The target is an IS116/IS110/IS902 family transposase from Bacilli.

Target sequence: MESIAQRLPEYILYCSFPGIGKQTAAQLMGELGDISRFDSANQLNAFVGIDIRRYQSGTYLGQDHINKRGNPIARKLLYFTVGNMIRQQHANSNHIVDYYYRLKEKRPHPKLNKVAMVACMNKTLKCLLSMIKHHEKYHYRYTDSMVPVKA

Starting binder sequence: SEERIEEILKKNGKSIEEFRAAVERIAKAYGMDPEDVMAAIAELLGDNEEADAKFLEAVMKMGEELAQ

In silico complex, binder last:
């Protein structure tokens, strides 16, 4: 990404997201580059190598297959980030955490933790992409947690 | 660190006082503590002094634009 002046505004936008700290924001930006280059959240998710359908169906081809696709550093950072959002839930409202608990409390069969985490990672990227494209800080809206991650 | 920012600014003939003024304007615009903005800038510095100098100059310009 070559608009060097945009690094600071983007960093500030990333940091506005509850659960994304200063160091993690810088690391994500380094791994993802300018995410506004992606036309859709699906393209960004594919770049990172997270596929909600693979985890939901239980079809898992093995860690070598996942490690050869996408960006494993970005995947680790996102997984950590969702965990951090959950740990910080009492400090800030976060629709990602609302979505996590909806999946974990789903009847009659709650989603496995990894499935819920991957879904939250996808929703996090979708939200980040929207924030960066519209130059807007994070704003909590409970109804955003009601929208399922698109397959 | 902030020392790295000051070092780069001095090497490139830029005023630390003007840079801090730009940082304060940016902090006000984004509802942040100026010290947090300074820390953010330090976190975004890389391994290339030339690229970092261009980045710091871009930060100063953004602060100037916000004053207008």
């Amino acid at each position: 990404m070559e608009s060097i002046a945009q690094r600071l505004p983007e960093y500030i936008l990333y940091c506005s997201f509850p659960g994304i700290g200063k160091q993690t924001a810088a690391q994500l930006m380094g791994e993802l580059g300018d995410i506004s280059r992606f036309d859709s959240a699906n393209q960004l998710n594919a770049f990172v190598g997270i596929d909600i359908r693979r985890y939901q169906s239980g079809t898992y081809l093995g860690q070598d297959h996942i490690n050869k696709r996408g960006n494993p550093i970005a995947r680790k950072l996102l997984y950590f980030t969702v965990g951090n959002m959950i740990r910080q839930q009492h400090a800030n409202s976060n629709h990602i955490v609302d979505y996590y608990y909806r999946l974990k409390e789903k009847r009659p069969h709650p989603k496995l933790n990894k499935v819920a985490m991957v879904a939250c990672m996808n929703k996090t990227l979708k939200c980040l992409l929207s924030m960066i494209k519209h130059h807007e800080k994070y704003h909590y809206r409970y109804t955003d947690s009601m929208v399922p991650v698109k397959a | 660190s902030e020392e790295r920012i000051e070092e780069i600014l001095k090497k490139n003939g830029k005023s630390i006082e003007e840079f801090r003024a730009a940082v304060e304007r940016i902090a006000k615009a984004y509802g942040m503590d100026p010290e947090d903005v300074m820390a953010a800038i330090a976190e975004l510095l890389g391994d290339n002094e030339e690229a970092d100098a261009k980045f710091l100059e871009a930060v100063m310009k953004m602060g100037e634009e916000l004053a207008q």

All structures and outcomes described here are computational predictions, and none has been tested experimentally.

## Design 1

Changing D to E at binder position 36 leaves predicted affinity about the same. In helix 3, D36 only grazes target K22, and E36 finds no lasting partner, so neither acid appears to matter much in this pose. The starting binder remains the parent sequence, the one to which new mutations are applied.

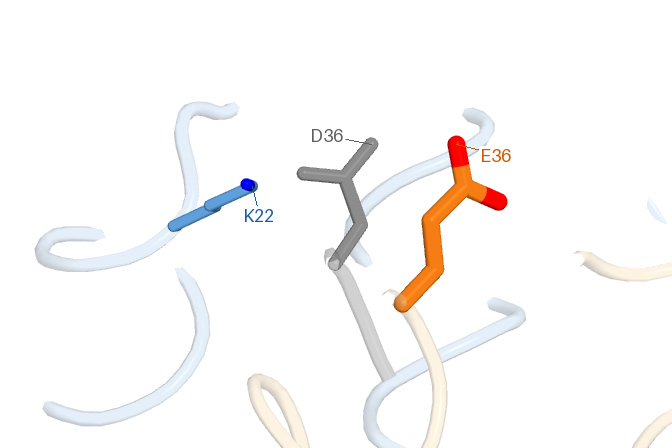
D to E at position 36 near target K22, with the old side chain gray, the new one orange and target residues blue. Here and below, any dashes link polar atoms that lie close in one sampled model; the description keeps to bonds found in a majority of the models.

## Design 2

With L to D at position 44, predicted binding falls. Binder L44, in helix 3, rests against target R7, L8 and Y11 and makes a backbone hydrogen bond to R7. The mutant cannot be placed reliably on the target, plausibly because a short, charged side chain is a poor substitute in nonpolar packing.

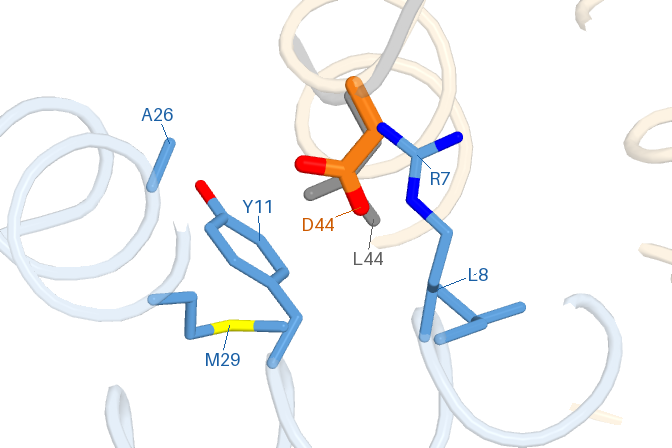
L to D at position 44, overlaid on the parent's pose near target R7, L8 and Y11.

## Design 3

Next to the parent sequence, the design with L to F at position 44 is predicted to bind worse. Phenylalanine keeps the position hydrophobic, yet no dependable binding mode emerges. The site beside target R7, L8 and Y11 may therefore select for shape as well as nonpolar character.

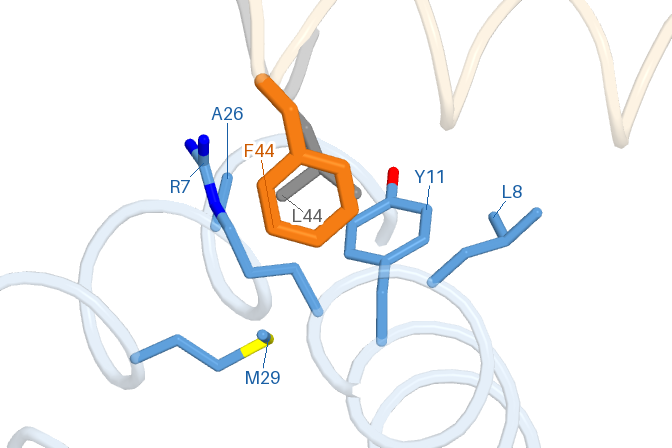
L to F at position 44, overlaid on the parent's pose near target R7, L8 and Y11.

## Design 4

Modelling places V to L at position 37, together with E to D at position 43, below the parent sequence. Both original helix 3 residues make only glancing contacts: V37 with target L8, and E43 with target Y11, K22, Q23 and A26. The mutant's placement is uncertain, and the two effects cannot be separated.

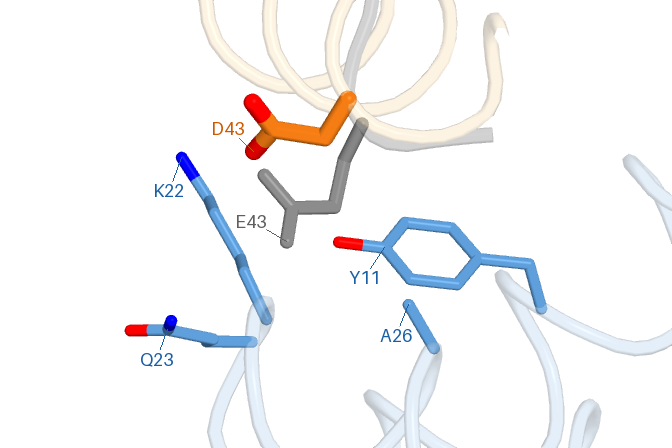
E to D at position 43, overlaid on the parent's pose near target Y11, K22, Q23 and A26.

## Design 5

Changing M to F at both positions 32 and 62 greatly raises predicted affinity. In a binder loop, M32 contacts only target I12, whereas F32 reaches P9, I12, L13, H135 and K137. In helix 4, F62 keeps methionine's contact with target P9 and adds A5 and Q6. Broad, rigid rings probably cover these surfaces better than flexible methionines, although neither mutation is tested alone.

The pose also shifts. Binder Y30 gains a backbone hydrogen bond to target H135, D36 a salt bridge with target K137, and V37 packing against target I12. Binder I26 and L44 leave target L8, and L44 loses its hydrogen bond to target R7. This design becomes the parent sequence.

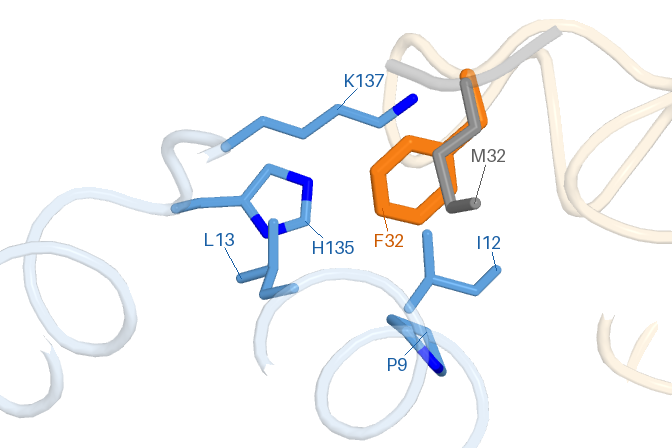
M to F at position 32 among target P9, I12, L13, H135 and K137, with the old binder overlaid on the new pose.

## Design 6

With F to R at position 62, predicted binding falls sharply. The parent's ring lies across target A5, Q6 and P9, while the mutant has no well-defined position on the target. A flexible, charged arginine probably suits this largely nonpolar patch poorly.

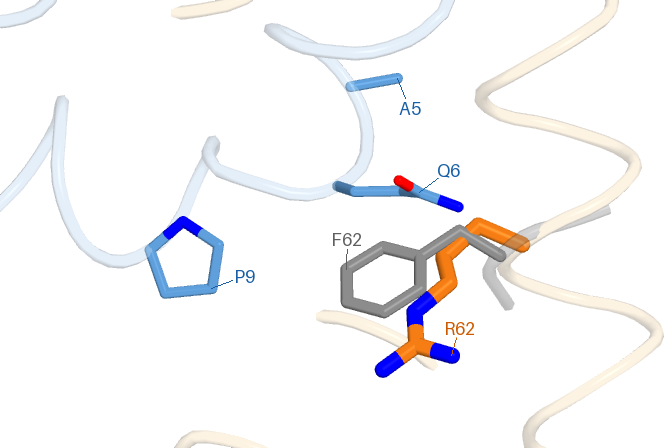
F to R at position 62, with target A5, Q6 and P9.

## Design 7

The design with D to P at position 36 and A to L at position 51 is predicted to bind worse than the parent sequence. Proline gives up the salt bridge with target K137, merely brushes I12 and may disturb binder helix 3. In helix 4, L51 adds only a faint contact with target M1. Binder K61 gains a salt bridge with target E2, but F62 loses target P9.

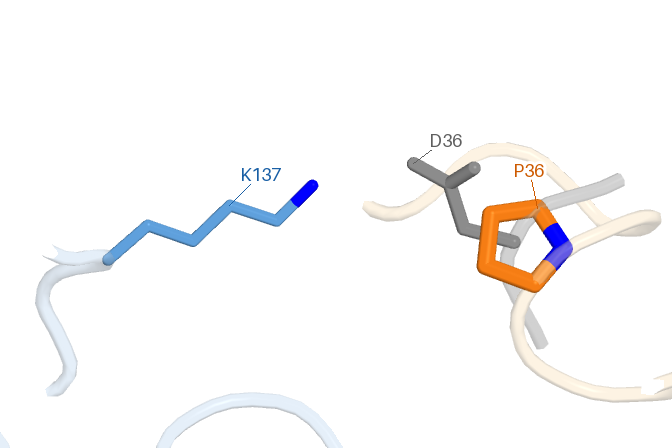
D to P at position 36, with target K137.

## Design 8

Modelling ranks E to D at position 43 above the parent sequence. Binder E43 simply lies against target K22, whereas D43 forms a salt bridge with it and also packs against target Y11. The shorter side chain seems to position its charge better. The same mutation appears in the unsuccessful design 4, but with a second change and before the pose shifted. This time it is carried forward.

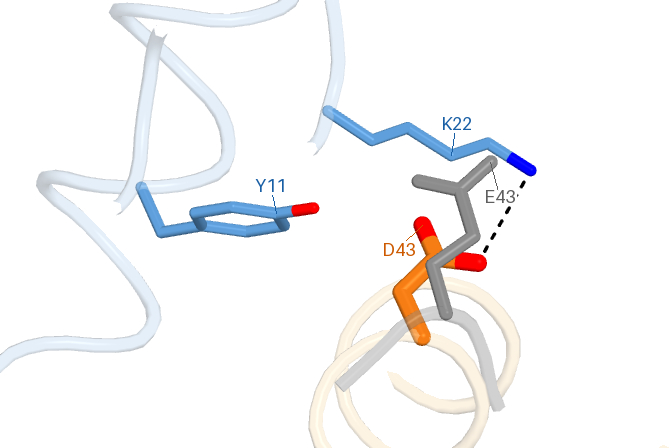
E to D at position 43, with target Y11 and K22.

## Design 9

Changing F to Y at position 55 lowers predicted affinity. Both rings pack from helix 4 against target I4 and A5, so the contacts do not explain the loss. One possibility is the cost of placing a hydroxyl in nonpolar surroundings.

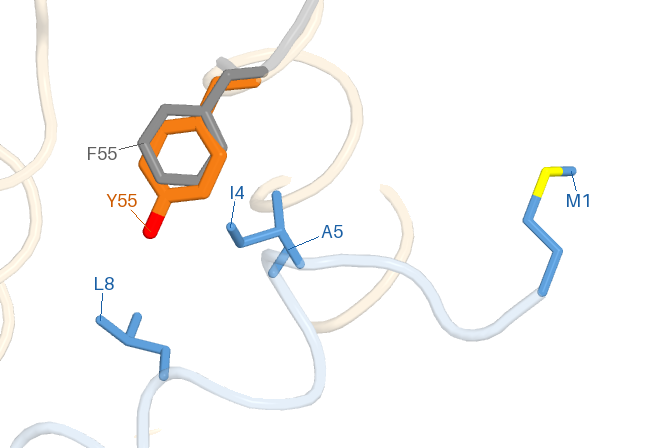
F to Y at position 55, with target M1, I4, A5 and L8.

## Design 10

With D to L at position 43, computed binding weakens. Leucine still touches target K22, but loses the salt bridge and the packing against target Y11. This supports the idea that the site rewards a well-placed negative charge.

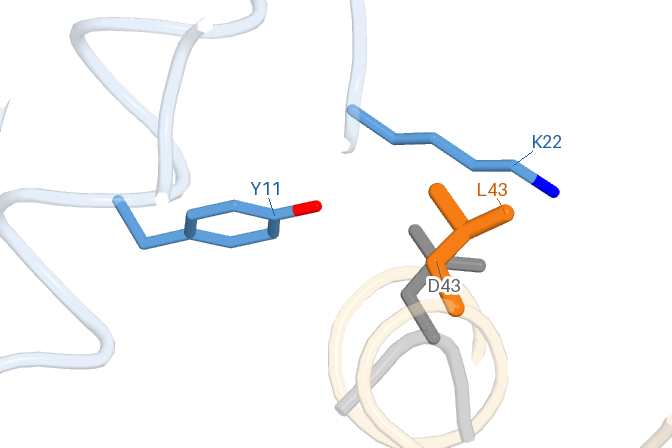
D to L at position 43, with target Y11 and K22.

## Design 11

Compared with the parent sequence, the design with E to L at position 57 and F to M at position 62 is expected to bind worse. Position 57, in helix 4, has no stable target contact with either residue. Binder M62 retains target P9 but loses A5 and Q6. That smaller footprint is a likely cause, though an effect from position 57 is not excluded.

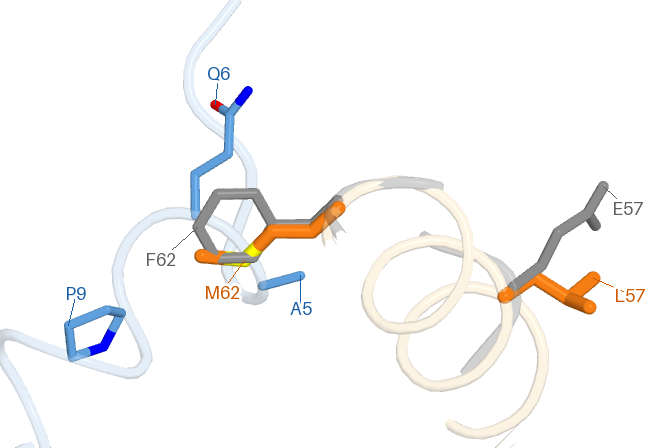
F to M at position 62 and E to L at position 57, with target A5, Q6 and P9.

## Design 12

The prediction for Y to Q at position 30 with D to W at position 43 falls far below the parent sequence. In helix 2, Y30 packs against target P9 and H135 and makes a backbone hydrogen bond to H135, while binder D43 pairs with target K22. The mutant adopts no reliable pose. Loss of the tyrosine ring, loss of the charge and the bulk of tryptophan could all contribute.

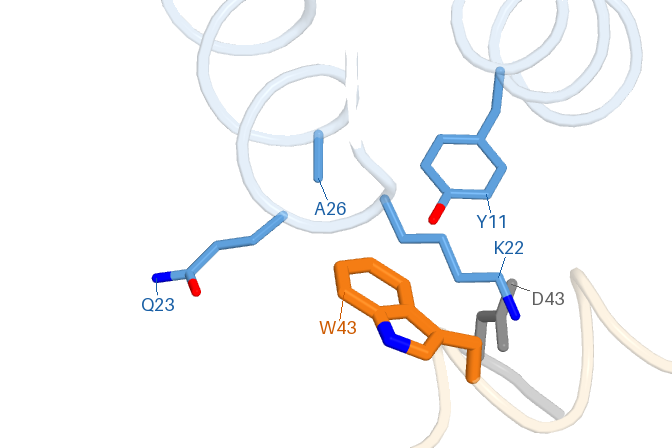
D to W at position 43, with target Y11, K22, Q23 and A26.

## Design 13

Changing Y to Q at position 30 and D to Q at position 36 greatly lowers predicted affinity. The mutations remove the ring that meets target P9 and H135 and the charge that pairs with target K137, and no convincing complex results. Sharing Q30 with design 12 suggests that the tyrosine matters, but neither design isolates it.

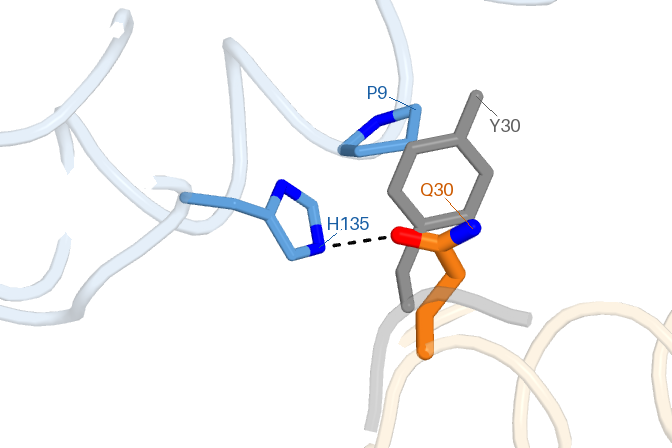
Y to Q at position 30, with target P9 and H135.

## Design 14

With L to I at position 44, predicted binding declines. Leucine packs against target Y11, whereas isoleucine only skims target I4 and L8. As aspartate and phenylalanine also fare worse in the earlier parent, leucine's particular shape and reach appear to suit this site.

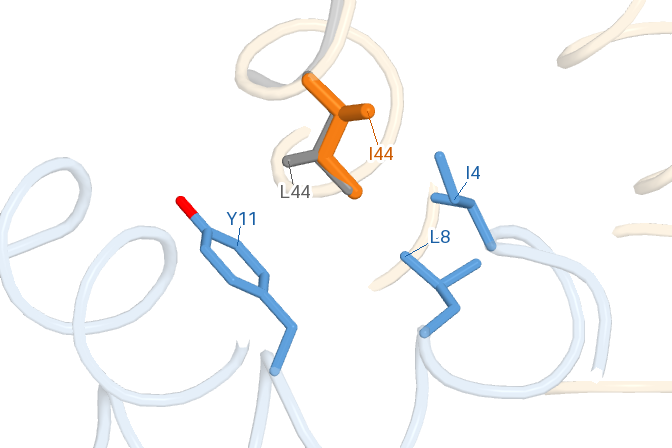
L to I at position 44, with target I4, L8 and Y11.

## Design 15

Relative to the parent sequence, the design with D to E at position 36 is predicted to bind better. Both acids form a salt bridge with target K137, so the contacts alone do not account for the gain. Glutamate's longer reach or greater helix propensity may help. The same mutation is neutral in design 1, where this bridge is absent, which suggests that its value depends on the pose. E36 is carried forward.

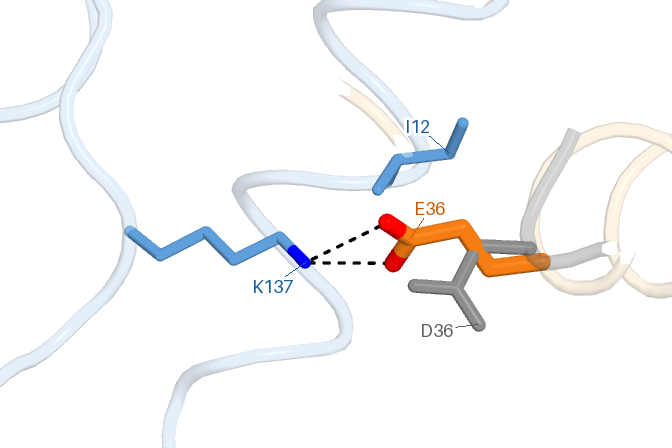
D to E at position 36, with target I12 and K137.

## Design 16

Modelling puts A to L at position 42, combined with D to Q at position 52, above the parent sequence. These positions, in helices 3 and 4, make no persistent target contact before or after, and binder V59 loses its packing against target L8. The contacts thus offer no explanation, though the binder's own fold may be stabilized. Both mutations join the parent sequence.

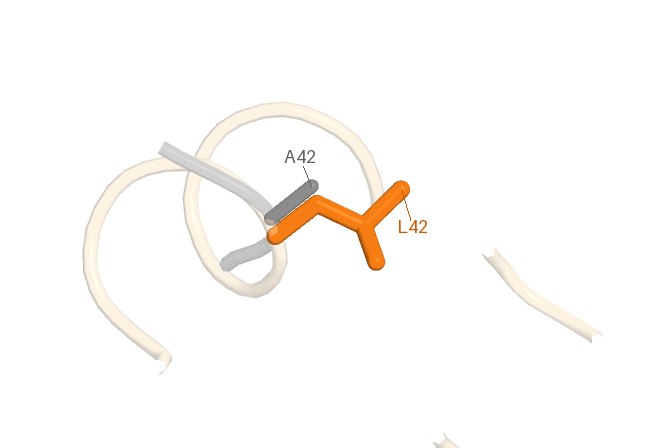
A to L at position 42, with no target residue near enough to be shown.

## Design 17

Changing Y to S at position 30 and F to V at position 55 reduces predicted affinity. Binder S30 keeps target P9 and the backbone hydrogen bond to H135, but no longer packs against that histidine. Binder V55 meets target M1 instead of I4 and A5.

Elsewhere, binder L44 gains target I4 and A5, and K54 gains target E2. Binder D43 loses its hydrogen bond and packing with target Y11, and V59 loses target A5. The new contacts apparently do not make up for the two missing rings.

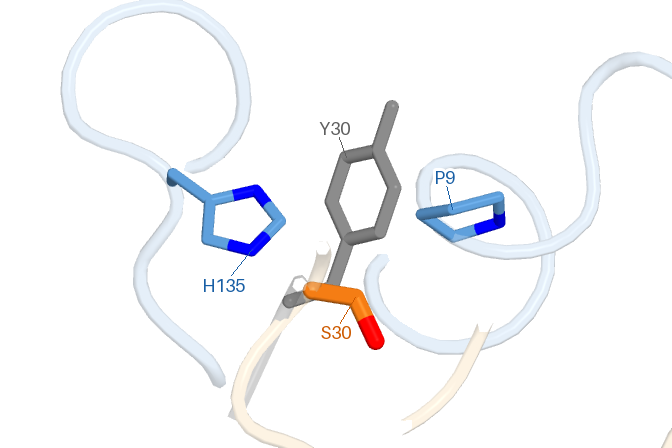
Y to S at position 30, with target P9 and H135.

## Design 18

With V to I at position 37, predicted binding stays about level. Either residue makes only marginal contact with target I12, so the extra carbon seems to add little. Binder F62 loses its packing against target P9 without evident cost. The parent sequence keeps valine.

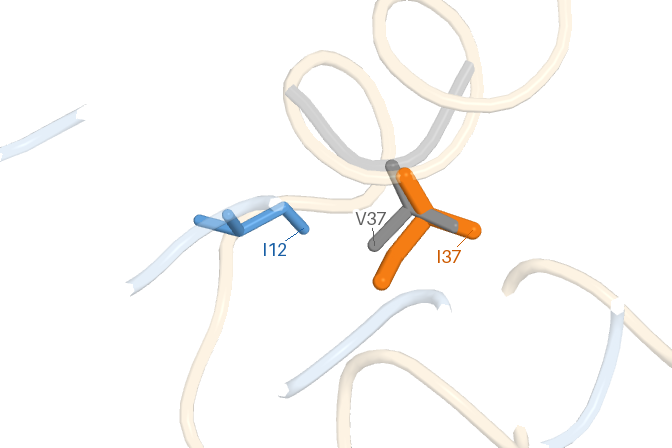
V to I at position 37, with target I12.

## Design 19

The design with F to L at position 32 and I to F at position 41 is expected to bind worse than the parent sequence. Binder L32 retains target P9 and I12 but loses L13, H135 and K137. In helix 3, F41 contacts target L8 just as isoleucine does.

Binder E36, V37 and L44 gain packing against target I12, L8 and R7, respectively. However, binder Y30 loses its hydrogen bond to target H135, and F55 and F62 lose target A5 and P9, respectively. Reduced coverage at position 32 is a plausible cause, but the added bulk at 41 may also matter.

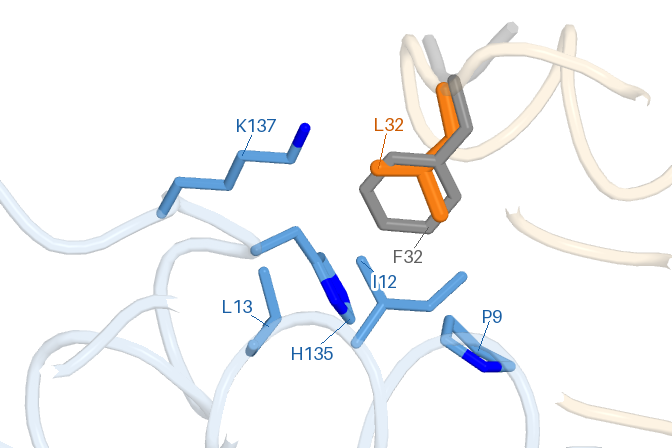
F to L at position 32, with target P9, I12, L13, H135 and K137.

## What the predictions favor

The best design overall is design 16: SEERIEEILKKNGKSIEEFRAAVERIAKAYGFDPEEVMAAILDLLGDNEEAQAKFLEAVMKFGEELAQ

It carries M to F at positions 32 and 62, E to D at 43, D to E at 36, A to L at 42 and D to Q at 52. It is predicted to bind far better than the starting binder, and its interface is modelled with confidence.

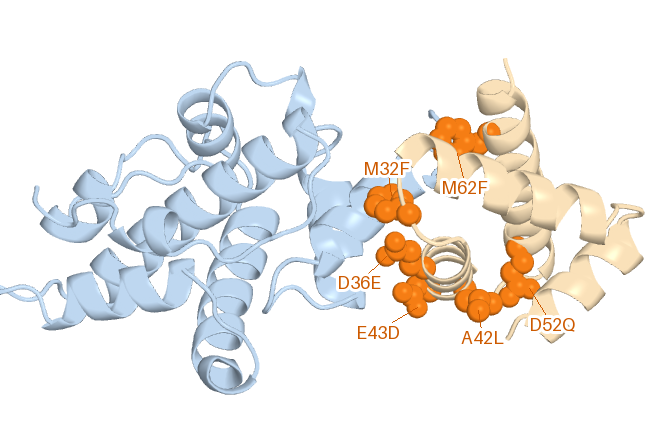
The final complex, with the target pale blue, the binder pale orange and side chains that differ from the start as orange spheres.

The predictions favor aromatic binder residues along the target's largely nonpolar helical surface from I4 to L13. F55 covers target I4 and A5, and F62 covers target A5, Q6 and P9. Y30 meets target P9 and H135, while F32 spans target P9, I12, L13, H135 and K137. Aliphatic binder residues A40, I41, L44 and V59 complete the packing against target A5, L8, Y11 and I12. Two binder acids pair with target lysines, and their length matters: glutamate is preferred at 36, opposite K137, and aspartate at 43, opposite K22.

The predictions disfavor arginine at binder position 62, tyrosine at 55, leucine at 43 and every tested replacement of L44. Designs that remove an interface ring or the charge at 36 also fare worse, although most of that evidence comes from paired mutations.